The starting design is a 120-residue nanobody modelled against aminoglycoside N(3)-acetyltransferase. Its CDR3 loop makes most of the contacts, while CDR1, CDR2 and a few framework residues meet the surrounding surface. No experiment backs the structures or binding outcomes described here; all are computed.

Target sequence: MTQDLPHTTATLATDLRNLGLTGGDVVLVHSAVAAIGFVAGHVQAVAEALLTVLGPHGTLIVPTHTPNNTDPATWERPPVPETWWPVIREQSPGFDPQRTPSRWMGALSETIRTWPGTLRSTHPETSFAAIGPLAATITADHPLHDGLGDRSPLGALYRADGKVLLLGCDHANNTSLHLAECRQPDPPAEPHGAAVRNPDGTSTWHTWTSPVADETDFDDIGRAYEKTGPVTTGRVGNATTRLMPQRALVDFATTWITQNRTT

Starting nanobody: EVQLVESGGGVVQPGRSLRLSCAASGFTIRRFSMHWVRQAPGKGLEWIGNIYVGGSLKYNPSLKSLVTISRDDSTNTLYLQMNSLRAEDTAIYYCARLSSIAKRVFQSYWGKGTLVTVSS

The two are predicted to dock like this:
């Protein structure tokens, strides 16, 4: 009984507008919905509040990553037996944008992924889903080698001069900072593998190389960015929430990583 | 190709110190964030800390006063110094190279671990 009244779609929409989210915005949302508190209509009401504020000319983007659709050779806690690796690689159904649920991206992300009219990019590890006028542009052409780089939805958001909303979560969840990693000269890289579903319903095991994704200093990057960069902090329901221009964030982080991750 | 091999574990008396080593091959450790993690008998994994590419350190707050992480780039080796060891520090100690997005590990490379037993 810590709330006088439940939060609602209408009160959350007001909170989002007070934070600076407006109609026509293109926004990538990372969320920990539990931080909002009790909401009448639960995560559906949160999704509707975002869509109401953005309106018919705004575009909502969420991460729909699938860390459980990866190379079993890299699963460690717990690992699976090595004799299982070929079976998992060869006989998994493969990533399918329509069928494959996102994993551990939070309830809002999965709610938006399944929302009528949502499009999803095709990357088998780091897909994004989007709804709105720019959804097709945001989710198009997501190549294996550039899961979080300039040819990913993060790059498309950068080119659209979009925004990042951290709804009840911190910069460790701020996936746009991985674009700054990808932009480093000669970034450290590692091999990846995943099963991908073909148009004929079969699956193929793919391998590729991508820059290392390492969020362990992202709270430090975020703290440094917030000293001088444009960011609006407020409450959405009970959740401490941050709204920021993605370009300003990524440009800051690109320089920060060069200066603080030097060899 | 990527391999991590921990060493330096064994039986040690309470109150003593121990330094663990992690020899890396197949990559240059100074180009990656490197982690120490432990698992006590019957318990889940407990993150100890990491050393980041630029040399900055981050520790589990509950262990910060007891441990020091360092690396030697010339020998491609990661170290964990542990002081004032207690019985509850008995665990298998692992070094790891982790690749994570939004606090979820997408790729990991772990050693097989080295057992530290703290007992009289």
């Amino acid at each position: 009984m810590t709330q006088d009244l439940p939060h609602t779609t209408a009160t959350l929409a007001t909170d989002l507008r007070n934070l600076g989210l407006t109609g026509g915005d293109v926004v990538l949302v990372h969320s920990a919905v539990a931080a909002i508190g009790f909401v009448a209509g639960h995560v559906q009401a949160v999704a509707e509040a975002l869509l109401t504020v953005l309106g018919p000319h705004g575009t909502l983007i969420v991460p729909t990553h699938t860390p459980n659709n990866t190379d079993p050779a890299t699963w460690e806690r717990p690992p699976v037996p090595e004799t299982w690796w070929p079976v998992i690689r060869e006989q998994s159904p493969g990533f399918d944008p329509q069928r494959t649920p996102s994993r551990w991206m939070g309830a809002l992300s999965e709610t938006i992924r399944t929302w009528p009219g949502t499009l999803r990019s095709t990357h088998p590890e780091t897909s994004f889903a989007a709804i709105g006028p720019l959804a097709a542009t945001i989710t198009a052409d997501h190549p294996l080698h550039d899961g979080l780089g300039d040819r990913s939805p993060l790059g498309a958001l950068y080119r659209a001069d979009g925004k990042v909303l951290l709804l009840g979560c911190d910069h460790a969840n701020n996936t746009s900072l991985h674009l700054a990693e990808c932009r480093q000269p000669d970034p450290p890289a590692e091999p990846h593998g995943a099963a991908v579903r073909n148009p004929d319903g079969t699956s193929t095991w793919h391998t590729w190389t991508s820059p290392v994704a390492d969020e362990t200093d992202f709270d430090d990057i975020g703290r440094a960015y917030e000293k001088t960069g444009p960011v609006t902090t407020g409450r959405v329901g009970n959740a401490t929430t941050r709204l920021m221009p993605q370009r300003a964030l990524v440009d800051f982080a690109t320089t920060w990583i060069t200066q603080n991750r030097t060899t | 190709e990527v391999q991590l091999v921990e060493s330096g574990g064994g039986v040690v008396q309470p109150g003593r110190s121990l330094r663990l080593s992690c020899a890396a091959s197949g990559f240059t450790i100074r180009r990656f964030s490197m982690h120490w993690v432990r698992q006590a008998p019957g318990k889940g994994l407990e993150w100890i800390g990491n050393i980041y590419v630029g040399g900055s350190l981050k520790y589990n707050p509950s262990l910060k006063s007891l441990v020091t992480i360092s690396r030697d780039d010339s020998t491609n080796t990661l170290y964990l110094q542990m002081n004032s060891l207690r019985a509850e520090d008995t665990a298998i100690y692992y070094c790891a190279r982790l690749s994570s997005i939004a606090k979820r590990v997408f790729q990991s490379y772990w050693g097989k671990g080295t057992l530290v037993t703290v007992s009289s």

Residues are numbered sequentially along each chain, not by an antibody scheme. The site is rich in acidic side chains, and the nanobody's Arg31, Arg97 and Lys103 form salt bridges with the target's Asp186, Glu190 and Asp170, respectively. In the framework, Leu45, Tyr94 and Trp110 gather around target Arg77. Each variant is compared with its parent, the best design up to that point.

## Arg30Gly/Arg104Val

Replacing two arginines, Arg30Gly in CDR1 and Arg104Val in CDR3, is predicted to boost binding greatly. Position 30 has no lasting contact either way. The binder's Arg104 rests against target Trp104, and valine keeps that contact while adding target Pro67. A compact hydrophobic group plausibly suits these two rings better than a long, charged one, although this variant cannot separate the mutations. Both are carried forward.

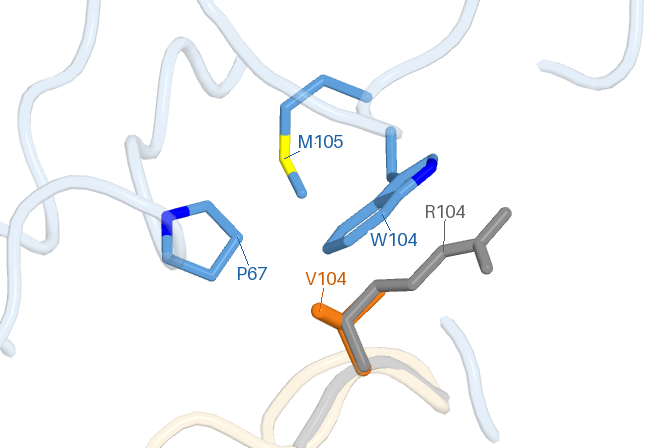
Arg104Val, with the old side chain in gray, the new one in orange, and target Pro67, Trp104 and Met105 in blue. Here and below, any dashes link polar atoms that lie close in one sampled model; the text counts only contacts that most of the models share.

## Tyr52Arg/Ile101Phe

The Tyr52Arg/Ile101Phe variant is predicted to bind far more weakly. In CDR2, Arg52 trades tyrosine's hydrogen bonds to target Asp217 for a salt bridge, but puts a positive charge near target Arg261. In CDR3, Phe101 keeps isoleucine's contacts with target Leu148, His178 and Ala213 and extends to His65 and Thr126. Charge repulsion or crowding could outweigh the added contacts, and the parent stays.

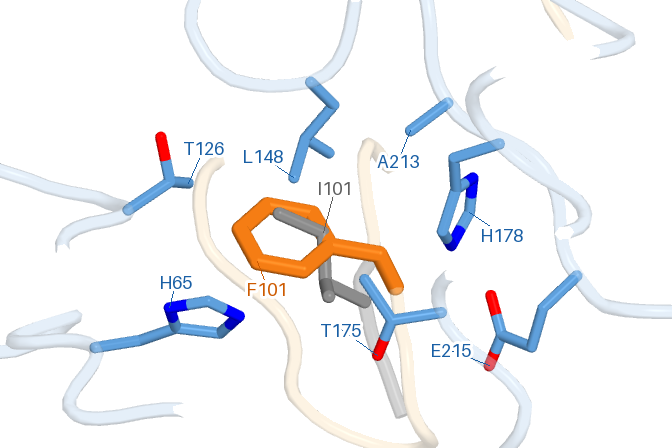
Ile101Phe among target His65, Thr126, Leu148, His178 and Ala213.

## Tyr52Lys/Ser56Gly

With Tyr52Lys/Ser56Gly, both in CDR2, predicted binding is improved. Lys52 gives up the hydrogen bonds to target Asp217, but lies along Thr216 and Asp217 and forms a salt bridge with Asp220. Gly56 loses serine's hydrogen bonds to the backbone of target Asn260 and Arg261. The new charge pair may more than repay those losses, though glycine could also help the loop settle. This variant becomes the parent.

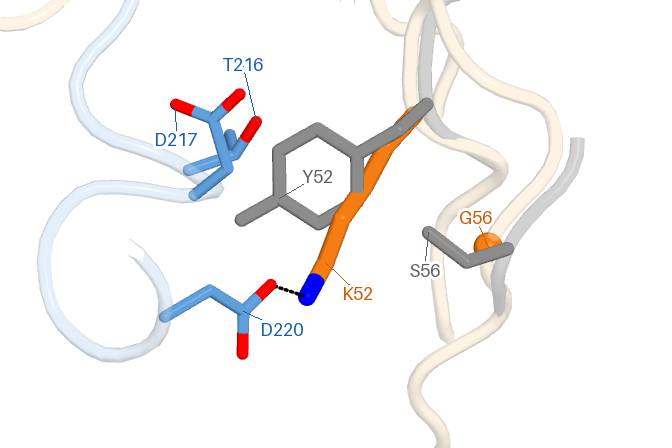
Tyr52Lys/Ser56Gly near target Thr216, Asp217 and Asp220, with the old binder laid onto the new pose.

## Ser108Gly

Ser108Gly, in CDR3, is predicted to destabilize the complex substantially. Serine hydrogen-bonds to the backbone of target Thr74, Trp75 and Glu76, whereas glycine keeps only the main-chain bond to Thr74. The nanobody also shifts, and CDR1 loses contacts with target Asp186, Pro188 and Val212. The small hydroxyl appears to help position the whole binder, so serine stays.

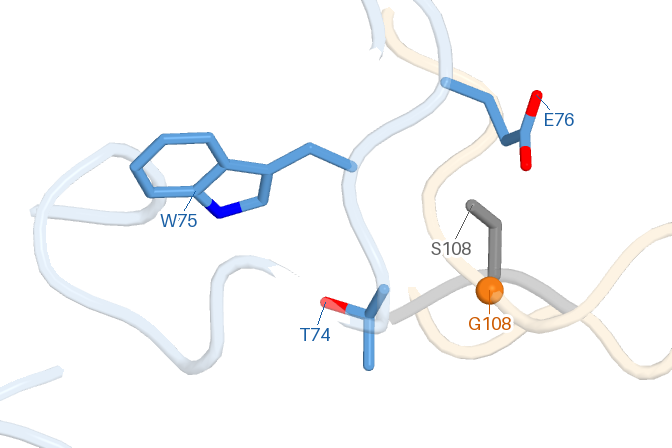
Ser108Gly beside target Thr74, Trp75 and Glu76.

## Tyr109Gly

Removing the next side chain along, with Tyr109Gly, is computed to be highly unfavorable. Tyrosine leans on target Thr74, and without it the nanobody cannot be placed reliably. That contact seems too modest to explain so large an effect; the ring may also support CDR3's shape, which a flexible glycine would loosen.

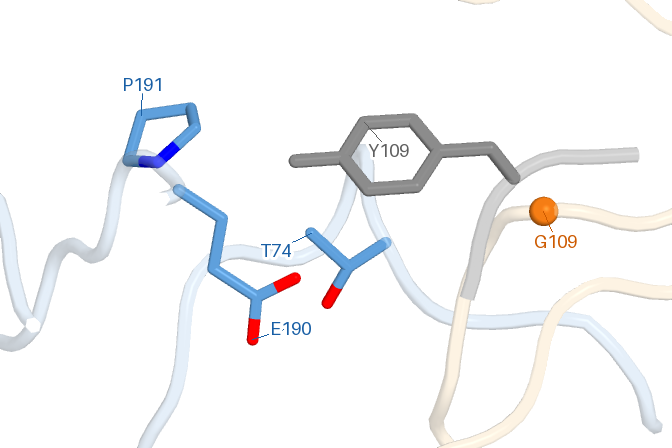
Tyr109Gly with target Thr74, Glu190 and Pro191.

## Gly30Gln/Phe106Thr

Gly30Gln/Phe106Thr leaves predicted binding essentially unchanged. Gln30 finds no stable partner. In CDR3, Phe106 sits against target His65, Pro67 and Glu125, while the smaller threonine only grazes this area. The aromatic ring therefore seems dispensable, at least in this pairing. Neither mutation is kept.

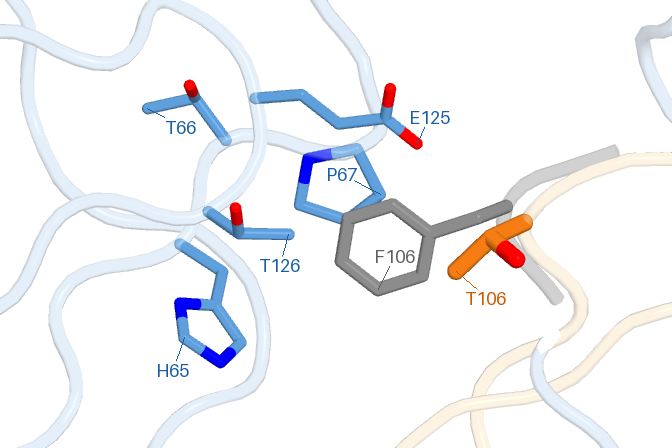
Phe106Thr near target His65, Pro67 and Glu125.

## Ser33Arg/Asn50Ser

Predicted binding is sharply reduced by Ser33Arg/Asn50Ser. In the parent, Ser33 of CDR1 hydrogen-bonds to target Asp214 and Thr216, and Asn50 of CDR2 just brushes Thr216. The variant has no dependable binding geometry to inspect. Arginine may be too long for serine's place despite the acidic surroundings, but a cost from Asn50Ser cannot be excluded.

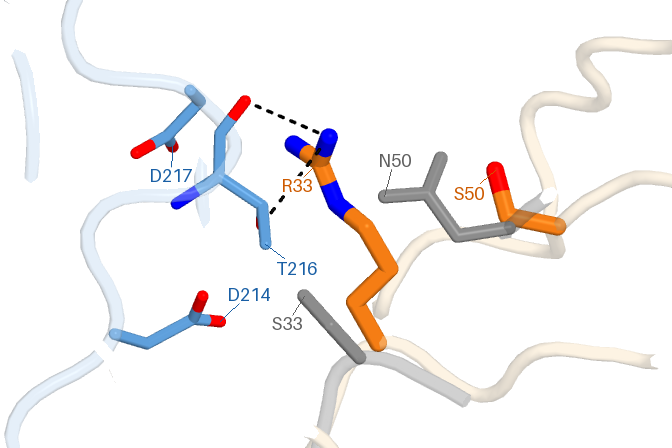
Ser33Arg/Asn50Ser beside target Asp214, Thr216 and Asp217.

## Ser100Ile/Gln107Arg

The CDR3 pair Ser100Ile/Gln107Arg is predicted to bind about as tightly as the parent. Ile100 loses serine's hydrogen bond to target Glu215 but preserves the main-chain bond to Ala213. Arg107 replaces glutamine's hydrogen bonds to target Thr74, Glu190 and Pro191 with salt bridges to Glu125 and Glu190 and a hydrogen bond to His192. Gains and losses may cancel, and the parent is retained.

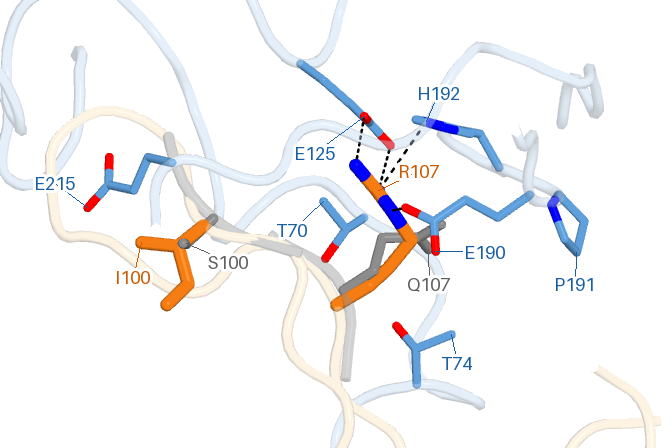
Ser100Ile/Gln107Arg with target Thr74, Glu125, Glu190, His192 and Glu215.

## Phe106Trp

Phe106Trp is predicted to diminish binding severely. Phenylalanine fits against target His65, Pro67 and Glu125, but with tryptophan no convincing arrangement of the complex emerges. Given that threonine was tolerated, a reasonable inference is that this spot accepts a smaller side chain more readily than a bulky double ring.

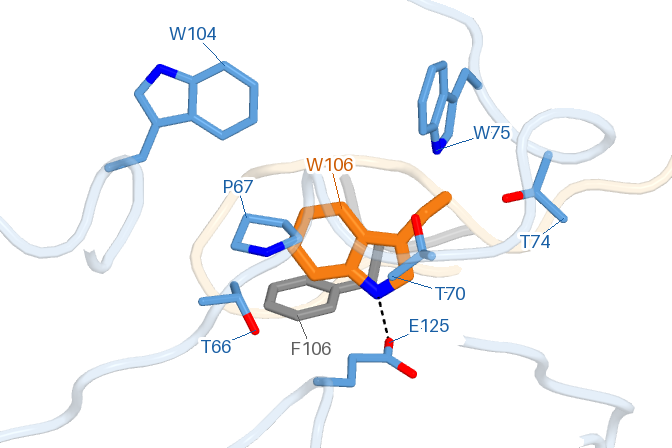
Phe106Trp among target Pro67, Thr74, Trp75, Trp104 and Glu125.

## Ser100Arg/Gln107Phe

Ser100Arg/Gln107Phe is computed to be roughly neutral. Arg100 keeps the main-chain bond to target Ala213 and forms a salt bridge with Glu215. Phe107 still covers target Thr74, Glu190 and His192, without glutamine's hydrogen bonds. Both positions seem to accept quite different chemistry, unless one mutation is compensating for the other. The pair is not carried forward.

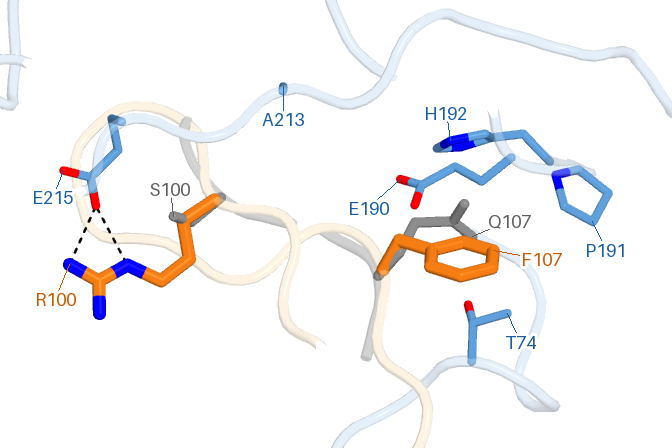
Ser100Arg/Gln107Phe with target Thr74, Glu190, His192, Ala213 and Glu215.

## Val53Ile/Ser99Glu

Together, Val53Ile and Ser99Glu are predicted to destabilize the complex greatly. The parent's Val53 touches target Arg261, and its Ser99 hydrogen-bonds to target Glu190. The variant's placement is uncertain, but glutamate at 99 would bring a second negative charge up to Glu190. That repulsion is a likelier cause than isoleucine's extra carbon, though neither is tested alone.

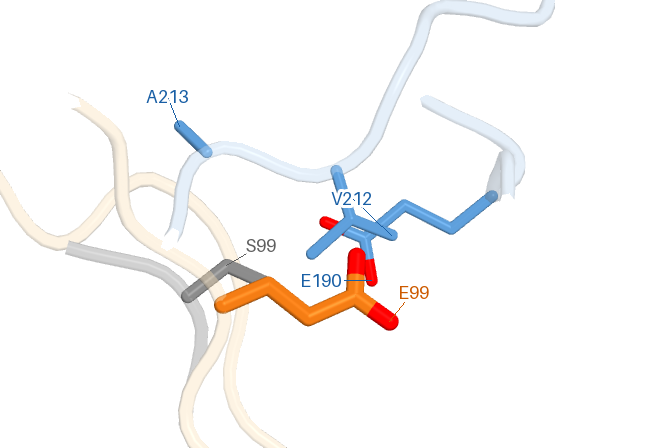
Ser99Glu near target Glu190, Val212 and Ala213, with the variant laid onto the parent's pose.

## Lys52Ile/Phe106Tyr

Predicted binding holds steady with Lys52Ile/Phe106Tyr. Ile52 still touches target Asp217 but cannot form the salt bridge to Asp220. The binder's Lys58 takes over that pairing, which may cushion the loss. Tyr106 gains a hydrogen bond to target His65 and loses contact with Glu125. The parent stays.

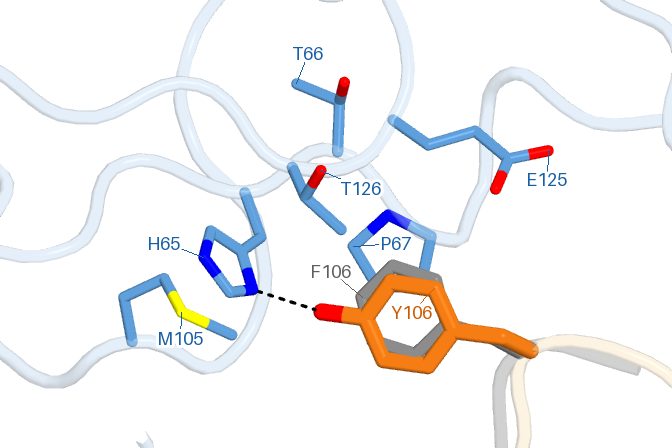
Phe106Tyr beside target His65, Pro67 and Glu125.

## Gly30Arg

With Gly30Arg, which restores the starting residue, the nanobody is predicted to bind more tightly. Glycine only skims target Thr263, and arginine does little more at Thr262 and Thr263, so direct contacts do not explain the gain. The result does suggest that Arg104Val drove the improvement in the first variant. Arg30 joins the parent.

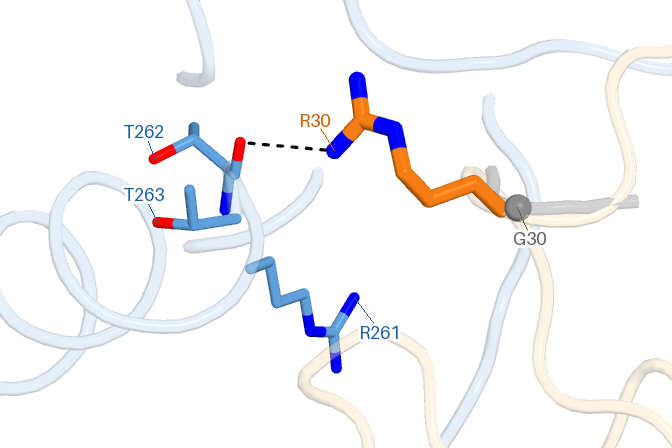
Gly30Arg near target Arg261, Thr262 and Thr263.

## Ser100Asn

Ser100Asn is computed to be strongly unfavorable. Serine hydrogen-bonds to target Glu215 and, through its backbone, to Ala213, while the asparagine variant yields no trustworthy model of the complex. Size alone is a poor explanation, since isoleucine and arginine were tolerated here alongside mutations at 107. Asparagine might favor a different loop shape, but the contacts leave the cause open.

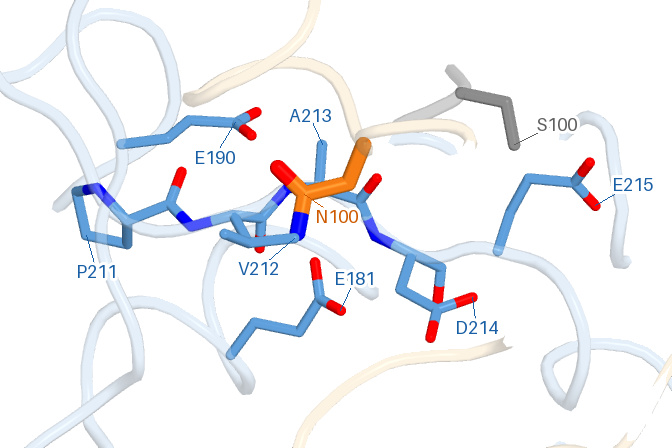
Ser100Asn near target Ala213, Asp214 and Glu215, with the variant laid onto the parent's pose.

## Arg97Gln/Phe106Arg

The Arg97Gln/Phe106Arg variant is predicted to bind much more weakly. Gln97 loses arginine's salt bridge and scarcely reaches target Glu190. Arg106 remains against target His65 and Pro67, adding a hydrogen bond to His65 and a salt bridge to Glu125. The new charge pair apparently cannot replace the old one, although arginine at 106 may carry its own cost. Neither mutation is kept.

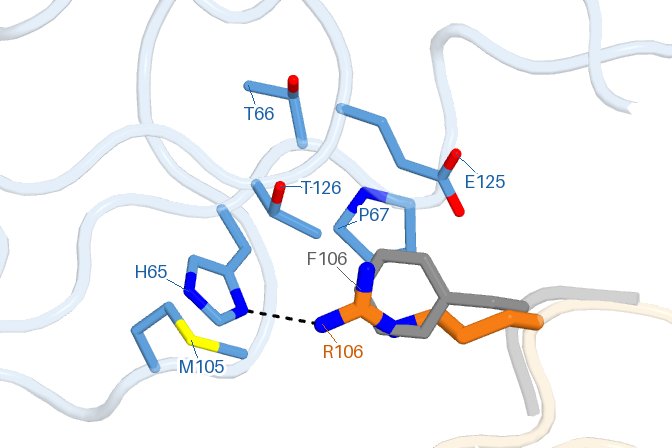
Phe106Arg beside target His65, Pro67 and Glu125.

## What the target wants

The best design comes from the Gly30Arg variant. It differs from the start by Tyr52Lys/Ser56Gly/Arg104Val and is predicted to bind far more tightly, with a confidently modelled interface.

Final nanobody: EVQLVESGGGVVQPGRSLRLSCAASGFTIRRFSMHWVRQAPGKGLEWIGNIKVGGGLKYNPSLKSLVTISRDDSTNTLYLQMNSLRAEDTAIYYCARLSSIAKVVFQSYWGKGTLVTVSS

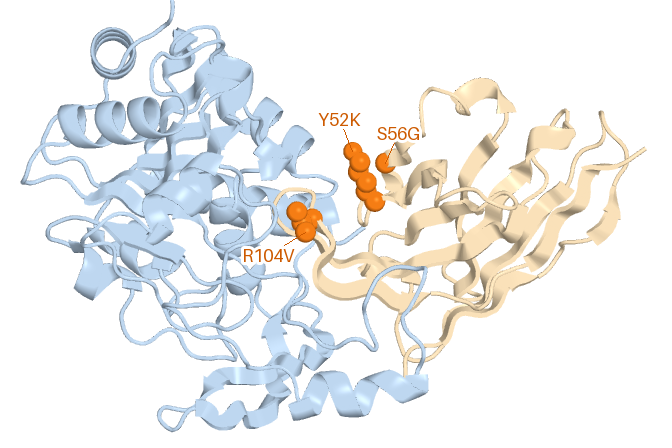
The whole final complex, with the target in pale blue, the binder in pale orange and the side chains that differ from the start as orange spheres.

The predictions favor a binder that meets this acidic surface with well-placed positive charges: Arg97 at target Glu190, Lys103 at target Asp170 and a lysine within reach of target Asp220. They also prefer arginine to glycine at 30. Small hydrogen-bonding side chains suit binder positions 33, 99 and 108, with the clearest evidence for Ser108. Branched hydrophobic residues fit at 101, against target Leu148 and His178, and at 104, against target Pro67 and Trp104. Positions 100, 106 and 107 accept some alternatives in paired mutations, without predicted gain.

The single mutations to avoid are glycine at 108 or 109, asparagine at 100 and tryptophan at 106. Paired mutations also cast suspicion on arginine at 33 or 52, phenylalanine at 101, an acid at 99 and losing the charge at 97. In these models, an added contact or charge is no guarantee of tighter binding, because the side chain must also fit its position.